# Reshaping a nanobody against the ArcB response regulatory domain

The starting design is a nanobody modelled against the response regulatory domain of ArcB, the aerobic respiration control sensor protein of Escherichia coli.

Target sequence: NVLLVEDIELNVIVARSVLEKLGNSVDVAMTGKAALEMFKPGEYDLVLLDIQLPDMTGLDISRELTKRYPREDLPPLVALTANVLKDKQEYLNAGMDDVLSKPLSVPALTAMIKKFW

Starting nanobody: EVQLVESGGGLVQPGGSLRLSCAASGFISSIDVMAWYRQAPGKGRELVAGITSDGLIFYADSVKGRFTISRDNAKNTLYLQMNSLRPEDTAVYYCAAVRFDYRSDRYKDHWGQGTLVTVSS

Modelled complex:
């Protein structure tokens, strides 16, 4: 089960379509606040976080989740960012497990999903 | 600077066919996803079909098997072939595109003005 945090409807549809084709169920949060309200330990196997959200950043979400829960209770937190190389250390410091580059491609998303399962 | 212009709408009888076109111009090399949406009178806008730059295609359940989305990259044109049309397909059809803007690190969506499809006896 995947929590997808993304505010652009077409991007949600693309990512959901790929994730479901690979056998995952997907819940969608379109704001950081919704993501924090929807997340519960043990309910999700992966969280995909778009960094640029209307109310906060994906980094803010990662920091809050790592503050609320022990790391062993959190699934992989994967950021979506335009500049993986430039931003990777900042994401890791915020508690992220990995980053994917934007624009998100179907092959890249597929490869990332297979990496964790 | 992406511009989207729809055409091909009109009046058609139930069971008929129409082909919608959406010509894209401007900064089109950065478009990641193109899609058709529709909005019936008094209803919200809903996705009909979409296609990614990688060729992934998706359809709303209500149109699967009847509508076909395609893209002509040489003409920068998105098409929607609509067969077996029903009165409930009556709506304004909008072309939409999402591109990634590297300057702002944000996706941006773009919309056409719409083309009316009326399915009526």
């Amino acid at each position: 089960n995947v929590l997808l945090v993304e505010d652009i409807e077409l991007n949600v549809i693309v990512a959901r379509s790929v994730l479901e084709k690979l056998g995952n169920s997907v819940d969608v949060a379109m704001t950081g606040k919704a993501a924090l309200e929807m997340f519960k330990p043990g309910e999700y196997d992966l969280v995909l976080l778009d960094i640029q959200l209307p109310d906060m950043t994906g980094l803010d979400i990662s920091r809050e989740l790592t503050k609320r829960y022990p790391r062993e209770d959190l699934p992989p937190l994967v950021a979506l960012t335009a500049n993986v190389l430039k931003d990777k250390q900042e994401y890791l410091n915020a508690g992220m497990d990995d980053v994917l580059s934007k624009p998100l491609s179907v092959p890249a998303l597929t490869a990332m999903i297979k990496k964790f399962w | 600077e992406v511009q989207l212009v729809e055409s091909g709408g009109g009046l058609v009888q139930p069971g008929g066919s129409l082909r919608l076109s959406c010509a894209a111009s401007g900064f089109i090399s950065s478009i990641d996803v193109m899609a058709w949406y529709r909005q019936a009178p008094g209803k919200g806008r809903e996705l009909v079909a979409g296609i990614t730059s990688d060729g992934l295609i998706f359809y709303a359940d209500s149109v699967k098997g009847r509508f076909t989305i395609s893209r002509d990259n040489a003409k920068n044109t998105l098409y929607l072939q609509m067969n077996s049309l029903r009165p409930e397909d009556t709506a304004v059809y909008y072309c939409a595109a999402v591109r990634f803007d590297y300057r702002s690190d944000r996706y941006k969506d773009h919309w056409g003005q719409g083309t009316l499809v009326t399915v009526s006896s």

Numbering runs sequentially along each chain, without an antibody scheme. Binder V33, T52, F58 and V98, helped by framework residues, cover a hydrophobic helical patch formed by target L10, I13 and V14. Binder F100 and Y107, in CDR3, rest against the target loop at K102 and P103. In CDR2, L56 touches target V106, while D54 hydrogen-bonds to that valine's backbone.

All structures and binding effects here come from computation, not experiment. Each candidate is built on and compared with the baseline, the best design so far, which changes only where stated.

## Y102I

Problem: What happens when isoleucine replaces this CDR3 tyrosine?

Solution: Predicted binding is probably weaker. Binder Y102 has no steady target contact, and the candidate cannot be placed reliably on the target, so contacts offer no explanation.

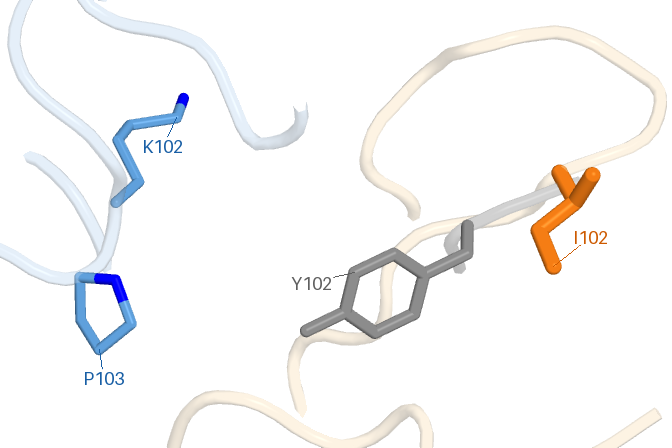
Y102I near target K102 and P103, with the old side chain gray, the new one orange and target residues blue. Dashes in these pictures mark polar contacts in a single prediction; the description keeps to bonds found in a majority of the models.

## D32N+L56F

Problem: How does an amide in CDR1 fare alongside an aromatic ring in CDR2?

Solution: Predicted affinity increases, and both replacements enter the baseline. Binder N32 touches target P103, as aspartate does. F56 keeps leucine's contact with target V106 and adds S17 and V18. The broader ring plausibly buries more surface, though neither replacement can be credited alone.

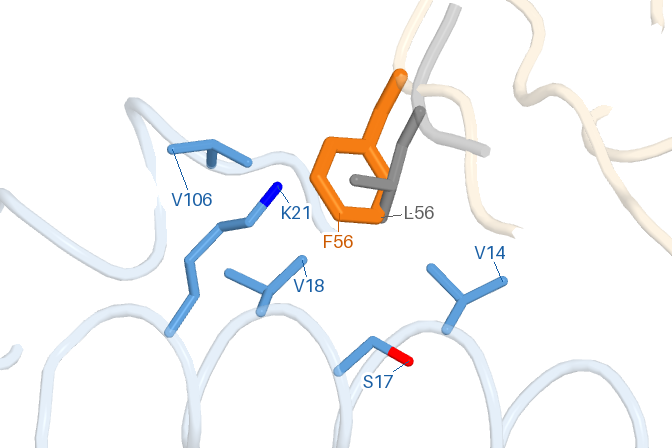
L56F with target V14, S17, V18, K21 and V106.

## S53I+F56W

Problem: What follows from enlarging two CDR2 side chains?

Solution: The pair is predicted to be neutral. Binder position 53 makes no lasting contact either way. W56 retains phenylalanine's partners, reaches target K21 and hydrogen-bonds to target S17, but these additions bring no evident net gain.

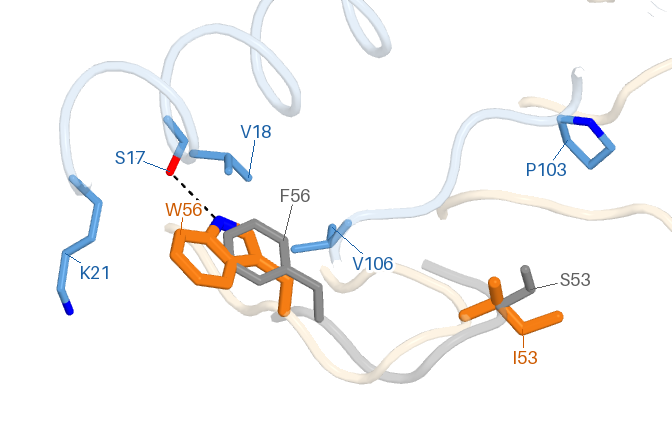
S53I+F56W with target S17, V18, K21, P103 and V106.

## V98Q

Problem: How does polar glutamine compare with valine in CDR3?

Solution: Predicted binding is slightly stronger, and Q98 is kept. It gives up target I8, stays against L10 and hydrogen-bonds to N11. Pairing two amides may outweigh the lost packing, which includes binder A35 against target L10.

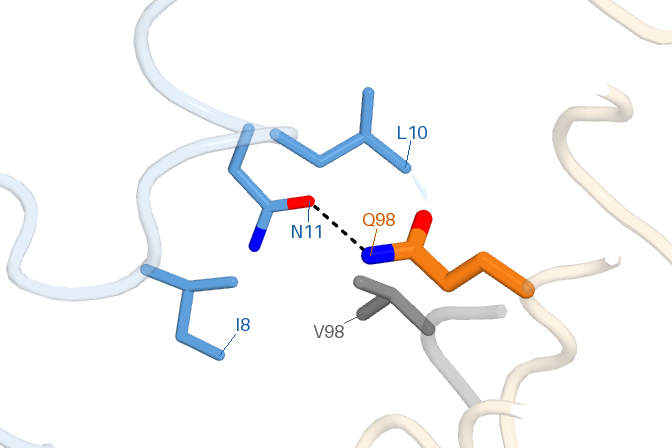
V98Q with target I8, L10 and N11.

## T52F

Problem: What does phenylalanine do in place of this small CDR2 residue?

Solution: Predicted affinity decreases sharply. Binder T52 sits against target V14, whereas the candidate has no dependable bound arrangement, leaving the cause unresolved.

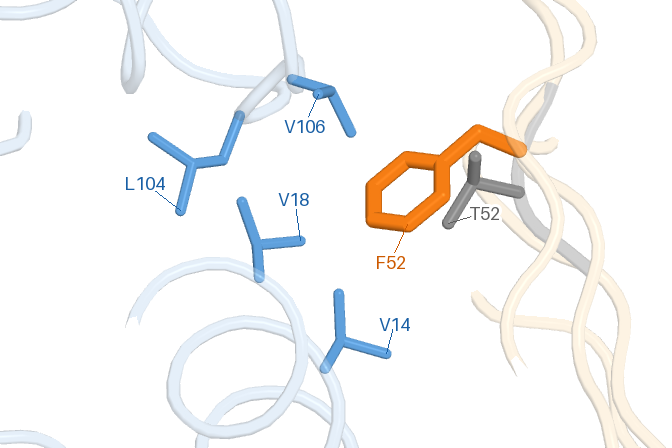
T52F with target V14, V18, L104 and V106.

## N32D+V33I

Problem: What if CDR1 regains its aspartate and lengthens the adjacent valine?

Solution: The combination is predicted to be deleterious. Binder I33 still meets target L10, but D32 only grazes P103. Hydrogen bonds from binder D54 to target V106 and binder Q98 to target N11 disappear. Those losses may matter, but this candidate cannot assign them to either replacement.

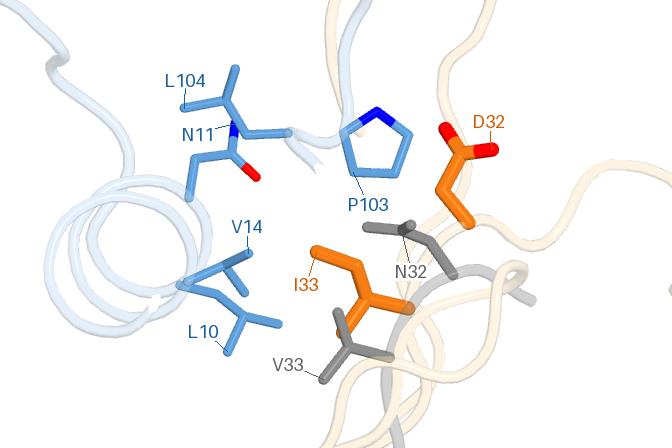
N32D+V33I with target L10, N11, V14, P103 and L104.

## T52W

Problem: How does tryptophan fare at this CDR2 position?

Solution: Predicted affinity is about unchanged. W52 extends threonine's contact with target V14 to L10 and I13, while binder N32 and V33 lose their contacts, suggesting an even trade. Since tryptophan is larger than phenylalanine, bulk alone cannot explain T52F.

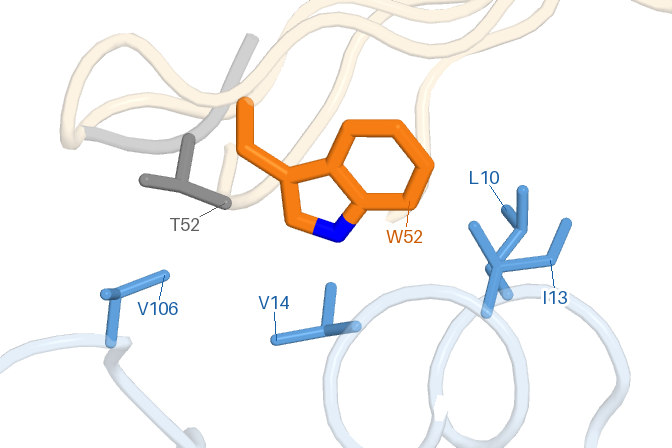
T52W with target L10, I13, V14 and V106.

## N32S

Problem: What changes with a shorter polar side chain in CDR1?

Solution: Predicted binding is weaker. Serine still touches target P103, but binder Q98 loses its hydrogen bond to target N11, and binder D54 leaves target P107. Both losses also accompany N32D+V33I, so asparagine may help seat the wider interface.

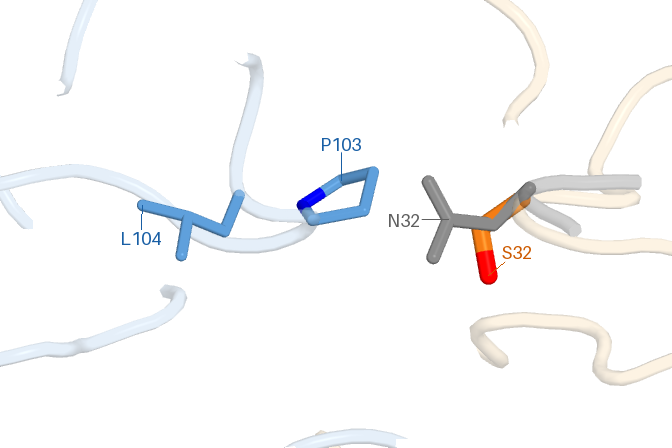
N32S with target P103 and L104.

## T52W+Y107W

Problem: What results from placing tryptophans in both CDR2 and CDR3?

Solution: Predicted affinity decreases. Binder W52 again covers target L10, I13 and V14. W107 exchanges tyrosine's contacts with target I8, N11, K102 and P103 for L10 alone. Because T52W by itself is neutral, Y107W appears costly in this combination.

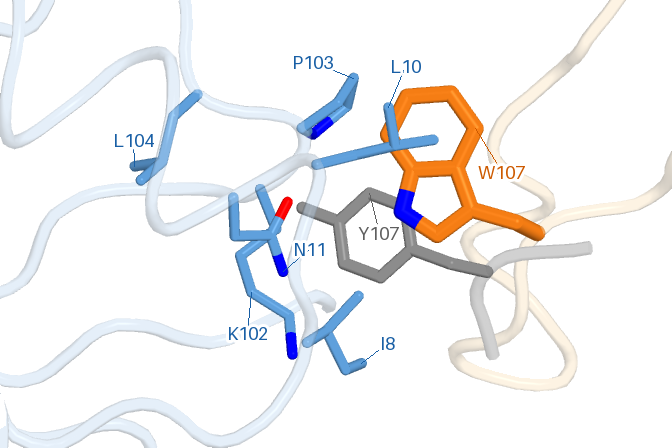
Y107W with target I8, L10, N11, K102, P103 and L104.

## D105S

Problem: How does trading a CDR3 carboxylate for a hydroxyl affect the design?

Solution: The replacement is predicted to be slightly beneficial and joins the baseline. Binder D105 rests on target A82, whereas serine only brushes Q52 and A82. Removing a charge beside a nonpolar residue may lower the cost of shedding water.

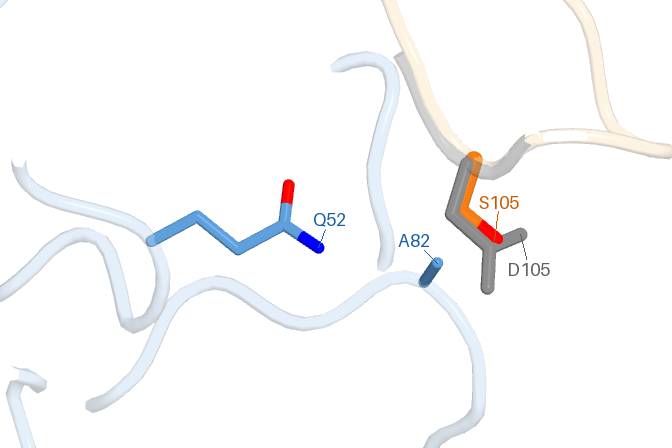
D105S with target Q52 and A82.

## F100W

Problem: What does a larger ring do at this CDR3 contact?

Solution: Predicted binding stays about level. Either ring lies against target A82, K102 and P103, so tryptophan finds no new partner. Meanwhile, binder N32 loses target P103 and binder Y107 loses target K102.

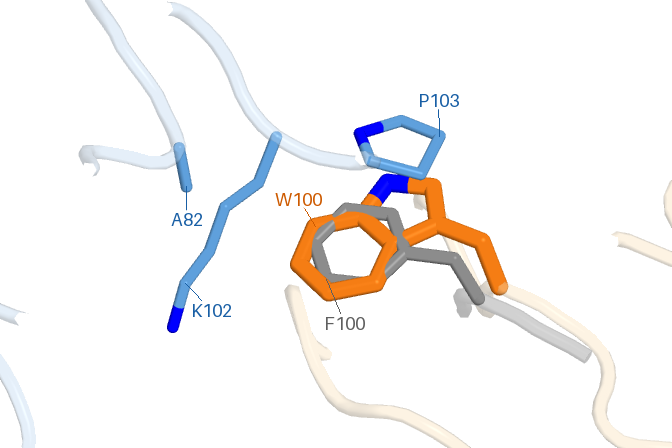
F100W with target A82, K102 and P103.

## D109L

Problem: What if leucine replaces a CDR3 aspartate that lacks a steady target contact?

Solution: Predicted affinity increases slightly, and L109 is carried forward. It only skims target L10. A nonpolar side chain may suit that hydrophobic neighbourhood better than a charge, although such faint contact is thin evidence.

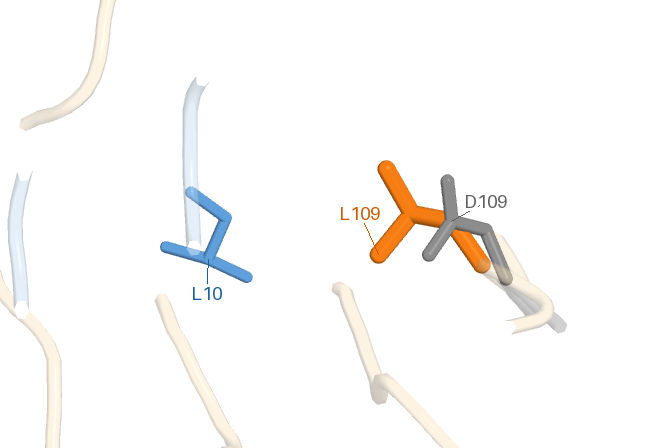
D109L with target L10.

## Q98F

Problem: How does an aromatic ring compare with this CDR3 amide?

Solution: It is predicted to be strongly deleterious. No reliable placement emerges, so the new contacts are unknown. Phenylalanine cannot reproduce glutamine's hydrogen bond to target N11, but neither can the original valine, suggesting that the ring's size or shape also matters.

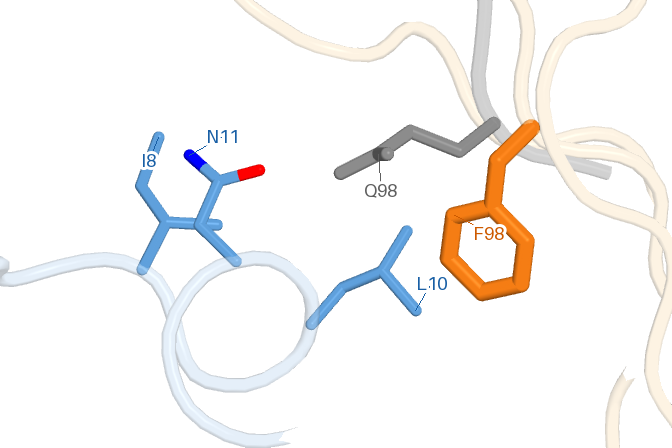
Q98F with target I8, L10 and N11.

## V33I

Problem: What does this CDR1 replacement do alone?

Solution: It is predicted to be neutral. Both side chains touch target L10, and binder Y37 gains a hydrogen bond to target E9. This points toward N32D as the liability in N32D+V33I, although the baseline has since changed.

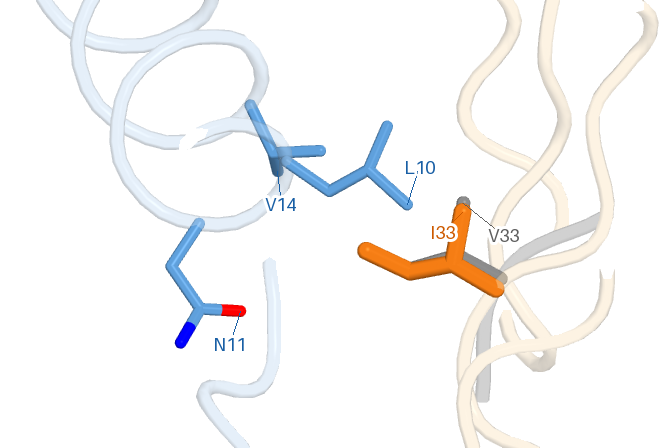
V33I with target L10, N11 and V14.

## R99S

Problem: What follows when serine removes a positive charge from CDR3?

Solution: Predicted affinity hardly moves. Neither side chain engages the target consistently, which fits a position contributing little to the interface.

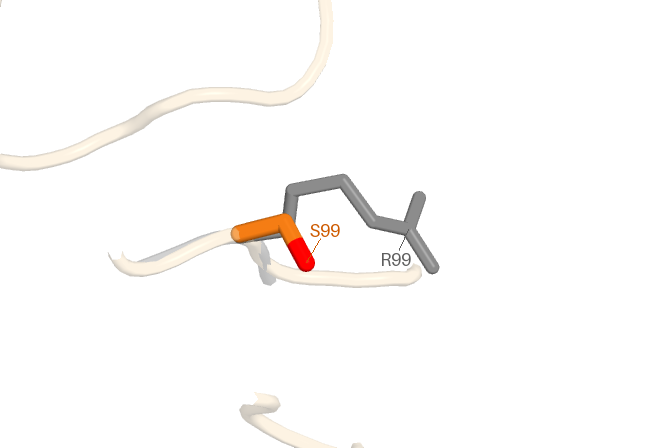
R99S, with no target residue close enough to be drawn.

## Y107W

Problem: How does this CDR3 tryptophan behave with binder T52 in place?

Solution: Predicted binding is about the same. W107 keeps target I8 and K102, loses N11 and P103, and adds A82. Unlike in T52W+Y107W, it still reaches the target's K102 loop, which may explain the tolerance, though the baselines also differ.

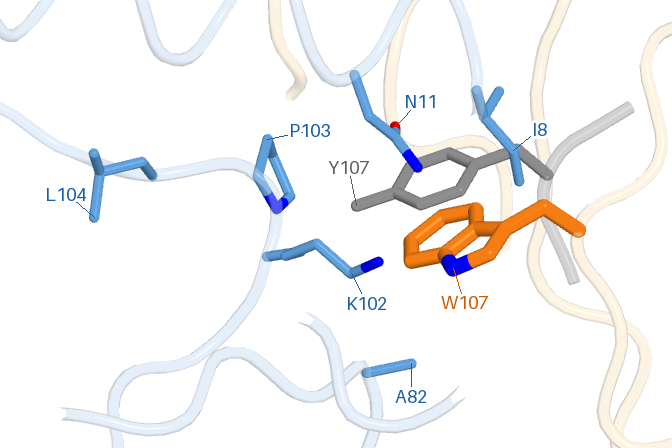
Y107W with target I8, N11, A82, K102, P103 and L104.

## D54F

Problem: What happens when a hydrophobic ring replaces this CDR2 aspartate?

Solution: Predicted binding is weaker. Binder D54 touches target V106 and P107 and hydrogen-bonds to the V106 backbone. Phenylalanine cannot make that bond and instead meets target P103 and S105. The missing bond probably contributes, as may contacts lost by binder F56 and F100.

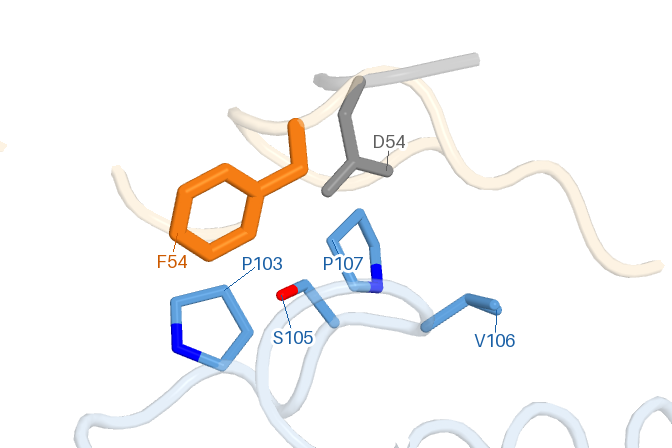
D54F with target P103, S105, V106 and P107.

## F58L

Problem: How does leucine compare with this CDR2 phenylalanine?

Solution: Predicted affinity probably decreases. Binder F58 spans target L10, I13 and V14, while leucine reaches only the latter two. The ring's breadth seems to suit this hydrophobic helix face.

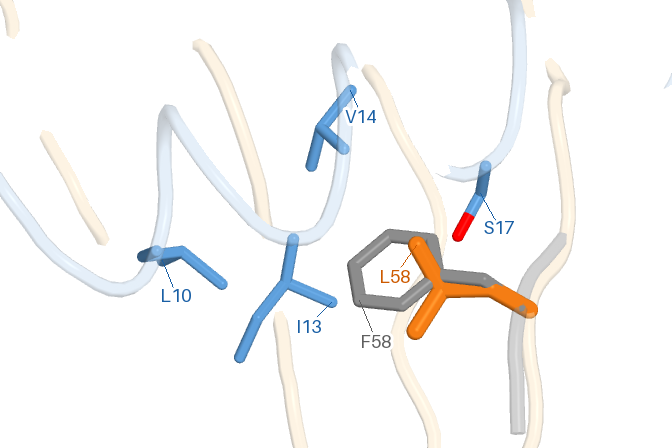
F58L with target L10, I13, V14 and S17.

## D32N+L56F+V98Q+D105S+D109L

The best design overall carries these five replacements. Its predicted binding is far stronger than the starting design's, and confidence in its modelled interface is moderate.

Final nanobody: EVQLVESGGGLVQPGGSLRLSCAASGFISSINVMAWYRQAPGKGRELVAGITSDGFIFYADSVKGRFTISRDNAKNTLYLQMNSLRPEDTAVYYCAAQRFDYRSSRYKLHWGQGTLVTVSS

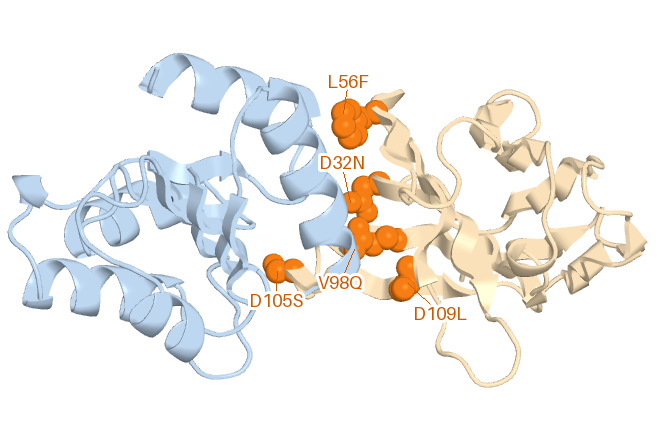
The whole final complex, with the target pale blue, the binder pale orange and side chains that differ from the start as orange spheres.

## What this target wants from a binder

The predictions favor hydrophobic coverage of the target's helical face. Binder F58 spans target L10, I13 and V14, supported by binder V33, L47 and T52. An aromatic residue at binder position 56 bridges target S17, V18, K21 and V106. Aromatics at binder positions 100 and 107 cover the target loop around K102 and P103. Tryptophan offers no clear advantage wherever it is tried.

Polar side chains are favored at particular spots: binder D54 bonding to the target V106 backbone, binder Q98 bonding to target N11, and binder N32 beside target P103. At the fringe, uncharged serine at binder position 105 and leucine at 109 are slightly preferred to aspartate.

On the binder, the predictions argue against phenylalanine at 52, 54 or 98, serine and possibly aspartate at 32, and tryptophans at 52 and 107 together. Replacing the rings of F58 with leucine or Y102 with isoleucine is probably best avoided too.